The antibody Fv described here covered a surface made largely of β-strands, edged by loops and a short stretch of helix, on a YlbF family regulator from Campylobacterales. Exposed aromatic and aliphatic side chains lay there among polar and charged ones. All structures and changes in binding were computed, and none was measured at the bench.

Target sequence: MNTVEMAYECACFKKSEYEAKKAFDNQQDAYNYANVLAELMNEEFCSTHQFVSQKTEDDNFIIGVFDNPNAGSCGTGSSDSSCDSGSCGC

Starting design: VH: EVQLVQSGAEVKKPGESLKISCKGSGYDFDSYWIGWVRQMPGKGLEWMGIINPYNGFIRYSPSFQGQVTISADKSITTAYLQWSSLKASDTAMYYCARYELTDESRNYDLWGQGTLVTVSS VL: DIVMTQTPLSSPVTLGQPASISCRSSQSLLFRNGRTYLSWLQQRPGQPPRLLIYEASNRFSGVPDRFSGSGAGTDFTLKISRVEAEDVGVYYCMQDFQTPFTFGGGTKVEIK

Predicted starting complex, target first:
């Protein structure tokens, strides 16, 4: 049994129907799910974060959350097209 | 024993290419990120970028984007830092470091011994 | 980019006396999950850096308990309760809150 787990649940993730932790019968299915989910979240969610799959030493997977290098996190006023309204863990 | 072992010191001329290595051993290489850090002579630390060897994901510092190439070969548990054309200003010590990213911690918990690169005409 | 500012640049200390190093970040390092992504590194002369403190206050395995980290938000402190000869070196704060990861300019601790 292999699991895929979110390292952090941002606001966009909490609004989604995706599970924070999901179990699979084998490592390949967990691997494929982790990569597909990370790609879907990067495409569907706001641009504040980037999601990346990562293998753990127990052969499970975590989806890590990085800041998006091109996201304009504005500390002074109006922000760009990212989730500056705070919807995706902003 | 858990360690990162870097390739030996290099003396190069401007315009030459170079690829230095960082071999991880004693741990599950695919489960950690590898970062590269520059330290110019007498200066502080500068983060160059990071790679996830499991899936090839890379993030560069903007200051180094397009200046170097970070890569990894997980089959031989090795990460690389590469220049296509060295400049004298590339003279520095280069460290690799293992980065743990879990739901419970983020840190650079293991460092290589460093590779001194000297670029002089 | 998050700018990390360390003070002092140099800290000459009598053996057995405390040392205190400050680090200020240009923005909060407190993430929404409640964690603060600030680390302290030690670089002894001629050696690679090593991790002392992660997440502002957590002492890394094998680090002597005379080292402690504190602070929140933008203001952080590394303390050495009783400086020993082996503590000579340069200390860096580092943020891993967001990329690019950035370091403070370093603080040299030396025995007077």

Binder residues carry H: for the heavy chain or L: for the light chain, and target residues have no prefix. Numbering runs sequentially along each chain and follows no antibody scheme.

## Round 1: H:Y32S and H:Y54E

Together, H:Y32S and H:Y54E were predicted to diminish binding relative to the start. H:Y32 in CDR-H1 had rested against E57 and hydrogen-bonded to it, while H:Y54 in CDR-H2 lay against Y31, K55 and F61. The variant could not be placed reliably, but losing both rings probably cost packing.

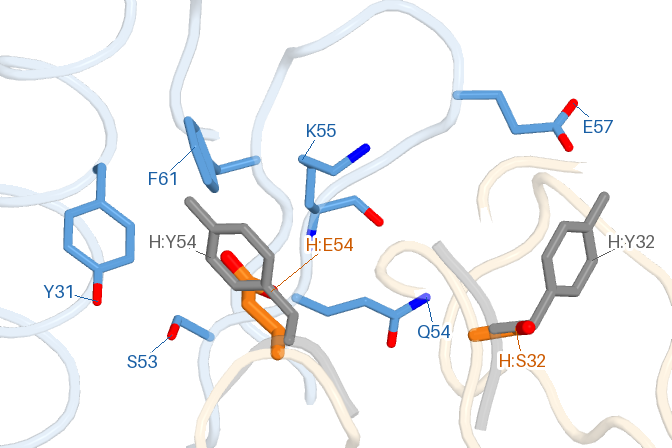
H:Y32S and H:Y54E overlaid on the earlier pose near Y31, K55, E57 and F61, with old side chains gray, new ones orange and target residues blue. Here and below, any dashes link polar atoms that lie close in one sampled model; the description keeps to bonds found in a majority of the models.

## Round 2: H:D28N

H:D28N alone was also predicted to diminish binding. The aspartate had formed a salt bridge with K55 while sitting near the acidic D59. Asparagine's contacts were uncertain, but the result suggested that attraction to K55 outweighed any repulsion from D59.

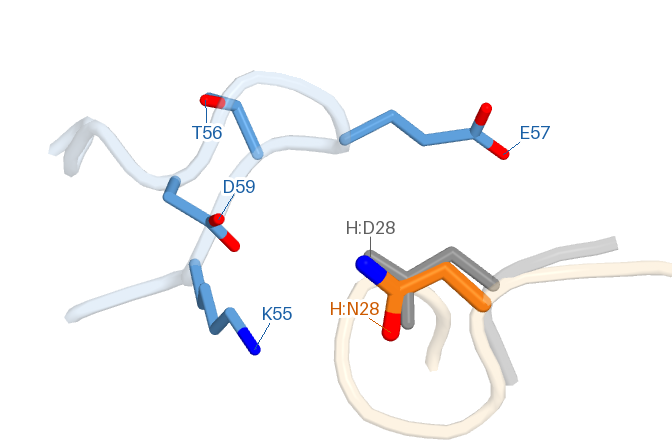
H:D28N beside K55, E57 and D59.

## Round 3: H:I50E and L:T99F

Predicted binding diminished with H:I50E and L:T99F. H:I50 had made no consistent target contact, and L:T99 in CDR-L3 had touched F66. No dependable complex emerged, and the old contacts did not explain the loss.

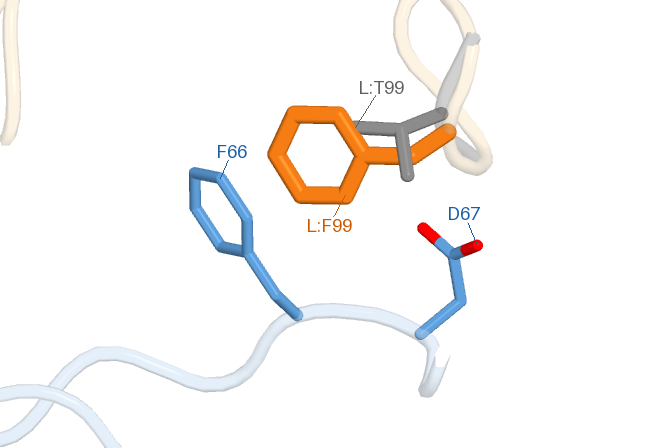
L:T99F overlaid on the earlier pose near F66 and D67.

## Round 4: H:L101M and L:Q98N

The conservative pair H:L101M and L:Q98N was predicted to diminish binding, so the start remained the best design so far. H:L101 in CDR-H3 had contacted F66 and hydrogen-bonded to Q54 through its backbone, while L:Q98 lay against D67. The new pose was uncertain, though a more flexible methionine or shorter amide may have fitted less well.

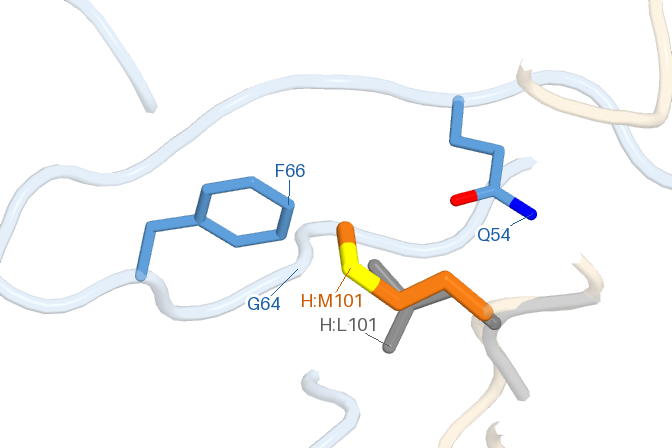
H:L101M overlaid on the earlier pose near Q54 and F66.

## Round 5: H:Y54F and L:R32E

Combining H:Y54F with L:R32E was predicted to boost binding, and both were carried forward. Phenylalanine kept the contacts with Y31, K55 and F61, suggesting that the hydroxyl was dispensable. In CDR-L1, L:E32 stayed against Y8 but exchanged arginine's hydrogen bonds to the G89 and C90 backbone for one to H49.

Nearby, H:N55 gained contacts with Y31 and N35 but lost its bond to the S53 backbone, and L:F31 reached V65. Some heavy-chain packing on Q50 and F66 disappeared. Engaging H49 may have been more useful than holding the target's tail, although neither mutation was tested alone.

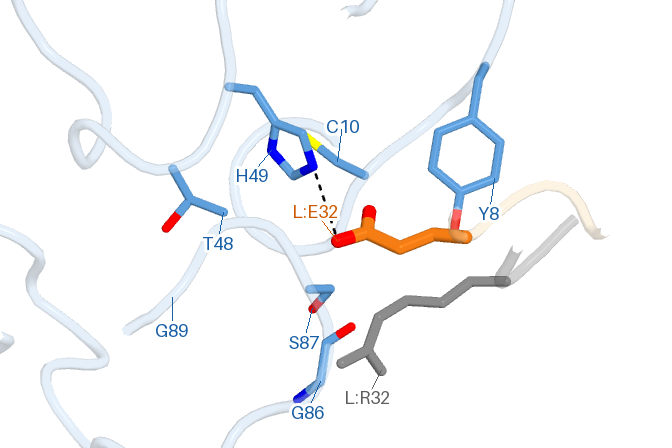
L:R32E with Y8, H49 and G89.

## Round 6: H:N52V and H:F54H

H:N52V with H:F54H was predicted to diminish binding, and both were dropped. Valine could not reproduce the side-chain hydrogen bond from H:N52 to the S53 backbone, and the more polar histidine may have suited Y31 and F61 poorly. No reliable pose was available to check either idea.

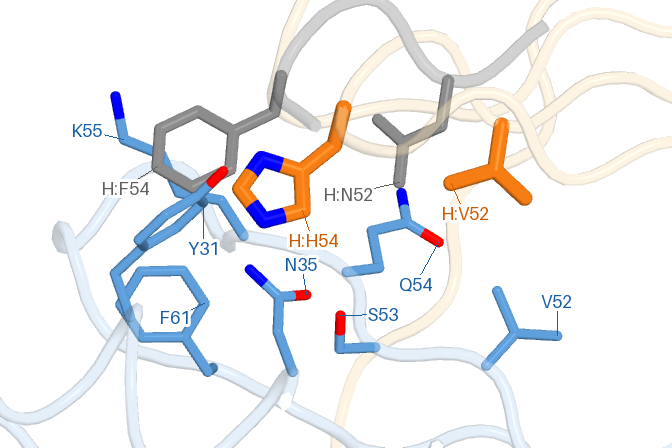
H:N52V and H:F54H near Y31, S53, K55 and F61.

## Round 7: L:F101L

L:F101L left predicted binding about the same and was not retained. The phenylalanine had only grazed F66, and leucine made no lasting contact. Packing of H:D30 on K55 and H:W33 on Q54 also lapsed, at little apparent cost.

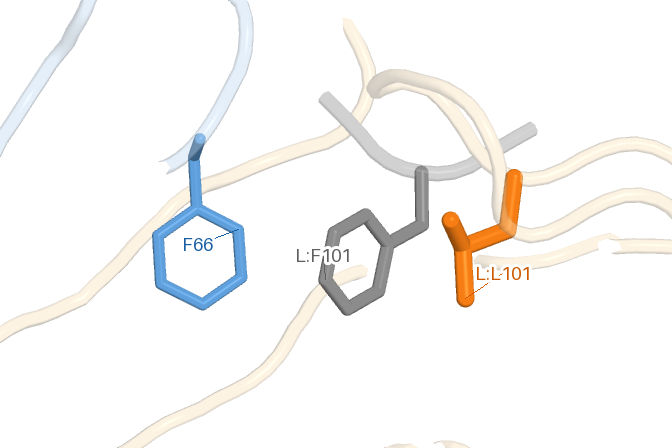
L:F101L near F66.

## Round 8: H:F54L and L:F97I

A predicted boost in binding made the variant with H:F54L and L:F97I the best design so far. Leucine still met Y31, K55 and F61, so this patch apparently did not require an aromatic partner. L:I97 kept the packing against D67 and added a hydrogen bond between their backbones, perhaps through a small shift in CDR-L3.

The pair prevailed even though H:D30 lost its salt bridge and packing with K55, H:W33 lost packing on Q54, and L:E32 came near the like-charged D67.

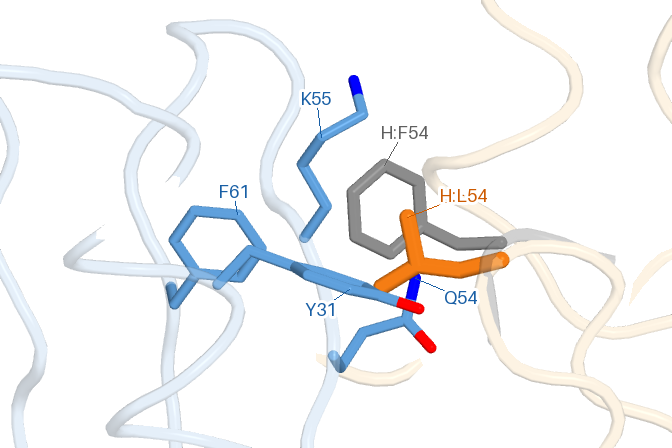
H:F54L among Y31, K55 and F61.

## Round 9: H:L101D and H:R106G

H:L101D and H:R106G were predicted to diminish binding sharply and were discarded. Both original residues had lain against F66, and H:R106 had also hydrogen-bonded to the V65 backbone. The variant had no trustworthy pose. Putting a carboxylate beside a nonpolar ring while removing a long side chain probably left F66 poorly covered.

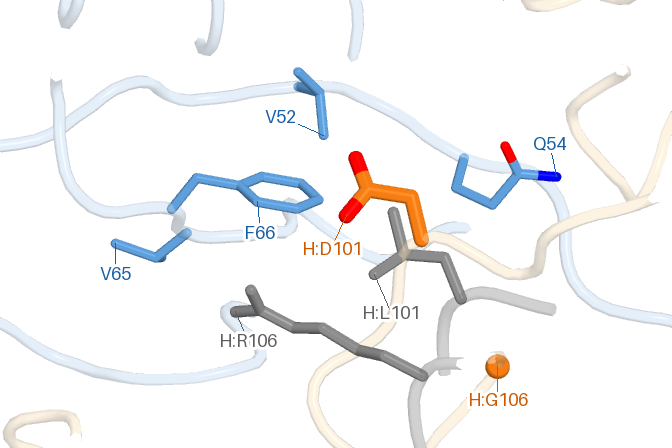
H:L101D and H:R106G overlaid on the earlier pose near V65 and F66.

## Round 10: H:L54H and L:E32I

With H:L54H and L:E32I, predicted binding diminished greatly, and neither was kept. The new contacts could not be established, but isoleucine had no polar side chain to maintain the bond to H49. Histidine again brought polarity to the Y31 and F61 patch, though both of its appearances there involved a second mutation.

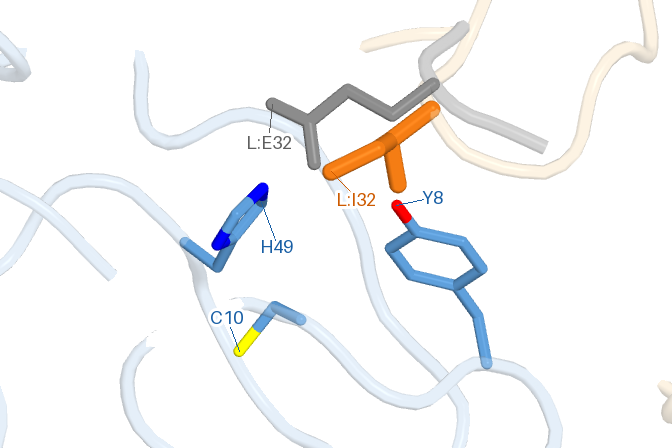
L:E32I overlaid on the earlier pose near Y8, C10 and H49.

## Round 11: H:D30K and H:N52R

Introducing H:D30K and H:N52R was predicted to diminish binding substantially, leaving the round 8 design in place. H:D30 had hydrogen-bonded to Q54 through its backbone, and H:N52 had bonded to Q54 and the S53 backbone. Although the pose was unresolved, arginine may have crowded this network, and the added positive charges may have repelled K55.

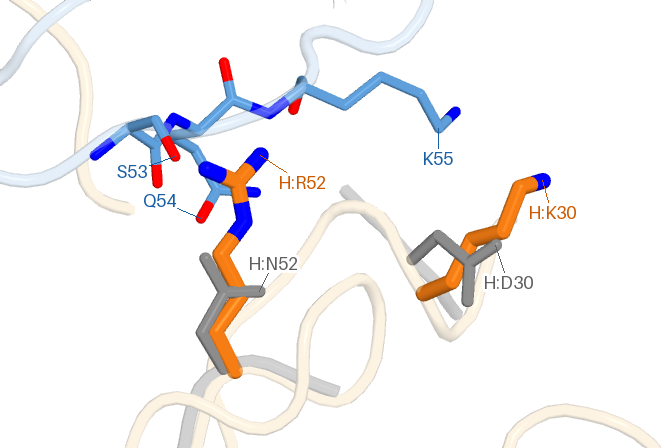
H:D30K and H:N52R overlaid on the earlier pose near S53, Q54 and K55.

## Round 12: L:T99F

On its own, L:T99F was predicted to boost binding and was adopted. Threonine by now only skimmed Q50 and P69, whereas phenylalanine settled against F66, which L:F31 also reached. H:L54 lost contact with F61, and L:E32 was no longer close to D67.

Better burial of F66 was a plausible cause. The result also cast suspicion on H:I50E in round 3, although the surrounding design had changed since then.

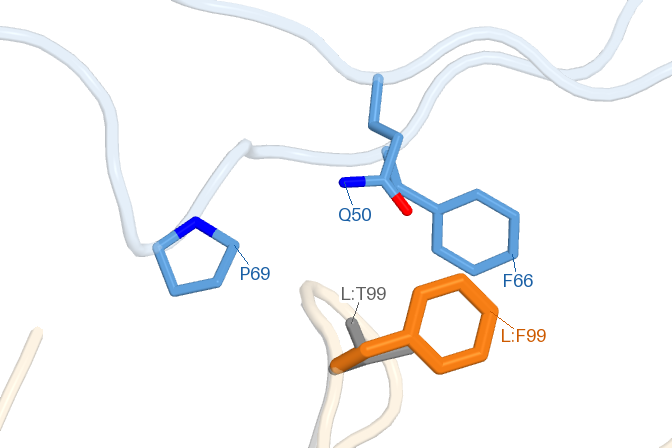
L:T99F with Q50, F66 and P69.

## Round 13: H:S31D and H:N55S

Pairing H:S31D with H:N55S was predicted to diminish binding, so both were set aside. H:D31 formed a salt bridge with K55 but gave up serine's packing and hydrogen bond with T56. The shorter H:S55 scarcely reached Y31, N35 and S53, all of which asparagine had engaged. Packing of H:Y32 on E57 and L:F31 on F66 was lost too. The new charge pair apparently could not offset these losses.

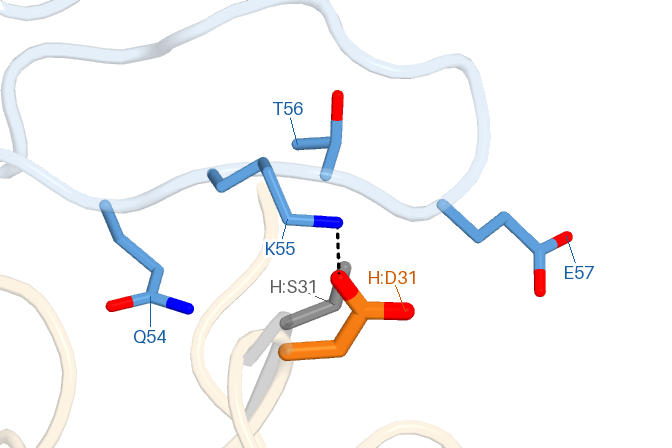
H:S31D beside Q54, K55, T56 and E57.

## Round 14: H:D103L and L:F99L

H:D103L and L:F99L were jointly predicted to boost binding, giving a new best design so far. Where aspartate had contacted only A7, H:L103 spread across E5, A7 and I62, and H:D28 gained packing on E57. L:L99 gave up F66 and only brushed P69. The contacts pointed to H:D103L, which added nonpolar surface and removed a negative charge near E5, but its effect was not isolated.

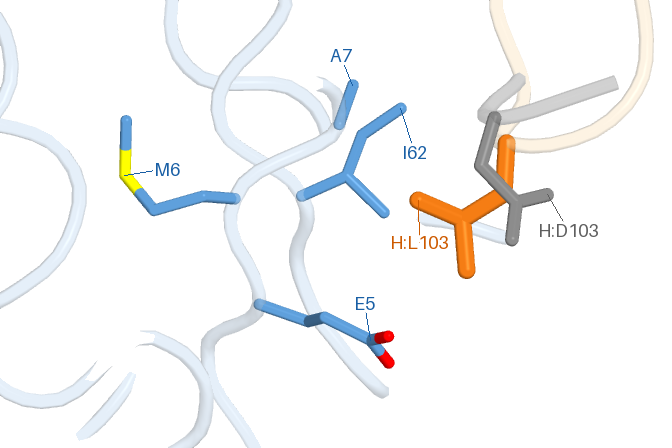
H:D103L among E5, M6, A7 and I62.

## Round 15: L:F31N and L:D96G

Binding was predicted to diminish with L:F31N and L:D96G, and neither was retained. The L:F31 ring had spanned Y8, H49, V65, F66 and D67, whereas asparagine reached only Y8. Neighboring L:E32 lost its hydrogen bonds to Y8 and H49, although L:L99 gained contact with F66. Both L:D96 and L:G96 hardly met F66, making the missing ring the likelier cause.

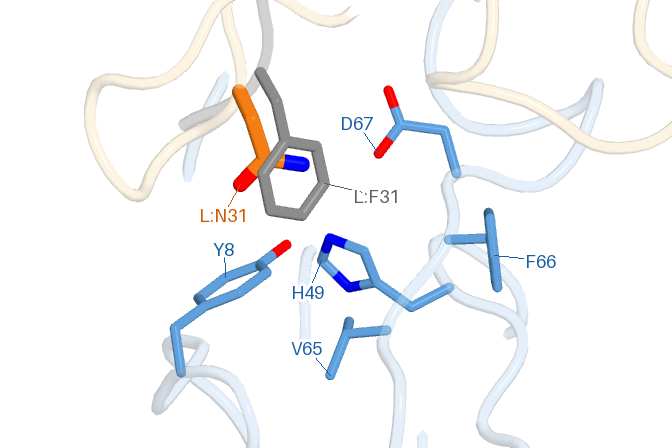
L:F31N with Y8, H49, V65, F66 and D67.

## Round 16: H:Y32Q and H:L103M

H:Y32Q combined with H:L103M was predicted to diminish binding and was not adopted. Glutamine lost tyrosine's hydrogen bond and close packing with E57, while the contacts of H:D28 with E57 and H:D30 with Q54 also lapsed. Methionine kept leucine's partners and added M6, and H:L101 reached I62. The loss therefore more plausibly arose in CDR-H1.

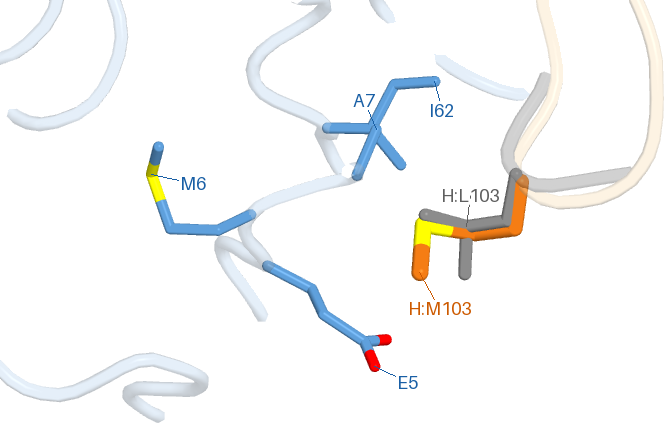
H:L103M among E5, M6, A7 and I62.

## What the predictions favored

The best design overall came from round 14 and was predicted to bind far better than the start. It carried H:Y54L, H:D103L, L:R32E, L:F97I and L:T99L.

Final design: VH: EVQLVQSGAEVKKPGESLKISCKGSGYDFDSYWIGWVRQMPGKGLEWMGIINPLNGFIRYSPSFQGQVTISADKSITTAYLQWSSLKASDTAMYYCARYELTLESRNYDLWGQGTLVTVSS VL: DIVMTQTPLSSPVTLGQPASISCRSSQSLLFENGRTYLSWLQQRPGQPPRLLIYEASNRFSGVPDRFSGSGAGTDFTLKISRVEAEDVGVYYCMQDIQLPFTFGGGTKVEIK

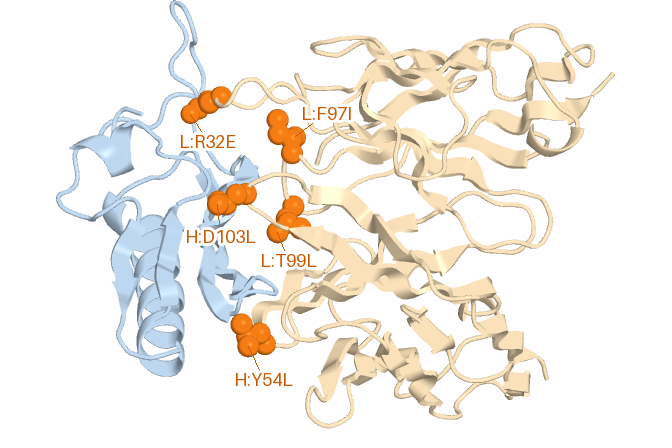
The final complex, with the target pale blue, the binder pale orange and side chains that differ from the start as orange spheres.

Along S53 to E57, the predictions favored a precise polar fit: an acid at H:28 for K55, serine at H:31, tyrosine at H:32 for E57, and asparagines at H:52 and H:55. H:W33, which was never varied, linked Q54 with V52 and F66.

Elsewhere they favored hydrophobic side chains, with leucine at H:54 against Y31 and at H:103 against A7 and I62. F66 was enclosed by H:L101, the long H:R106 and the aromatic L:F31. Glutamate at L:32 supplied hydrogen bonds to Y8 and H49, isoleucine at L:97 met D67, and L:99 accommodated phenylalanine or leucine.

The models argued against neutralizing H:D28, adding positive charge near K55, placing polar or charged residues at H:50, H:54 or H:101, and removing the rings at H:32 or L:31. Apart from H:D28N, these warnings came from paired mutations and were less certain for any single position.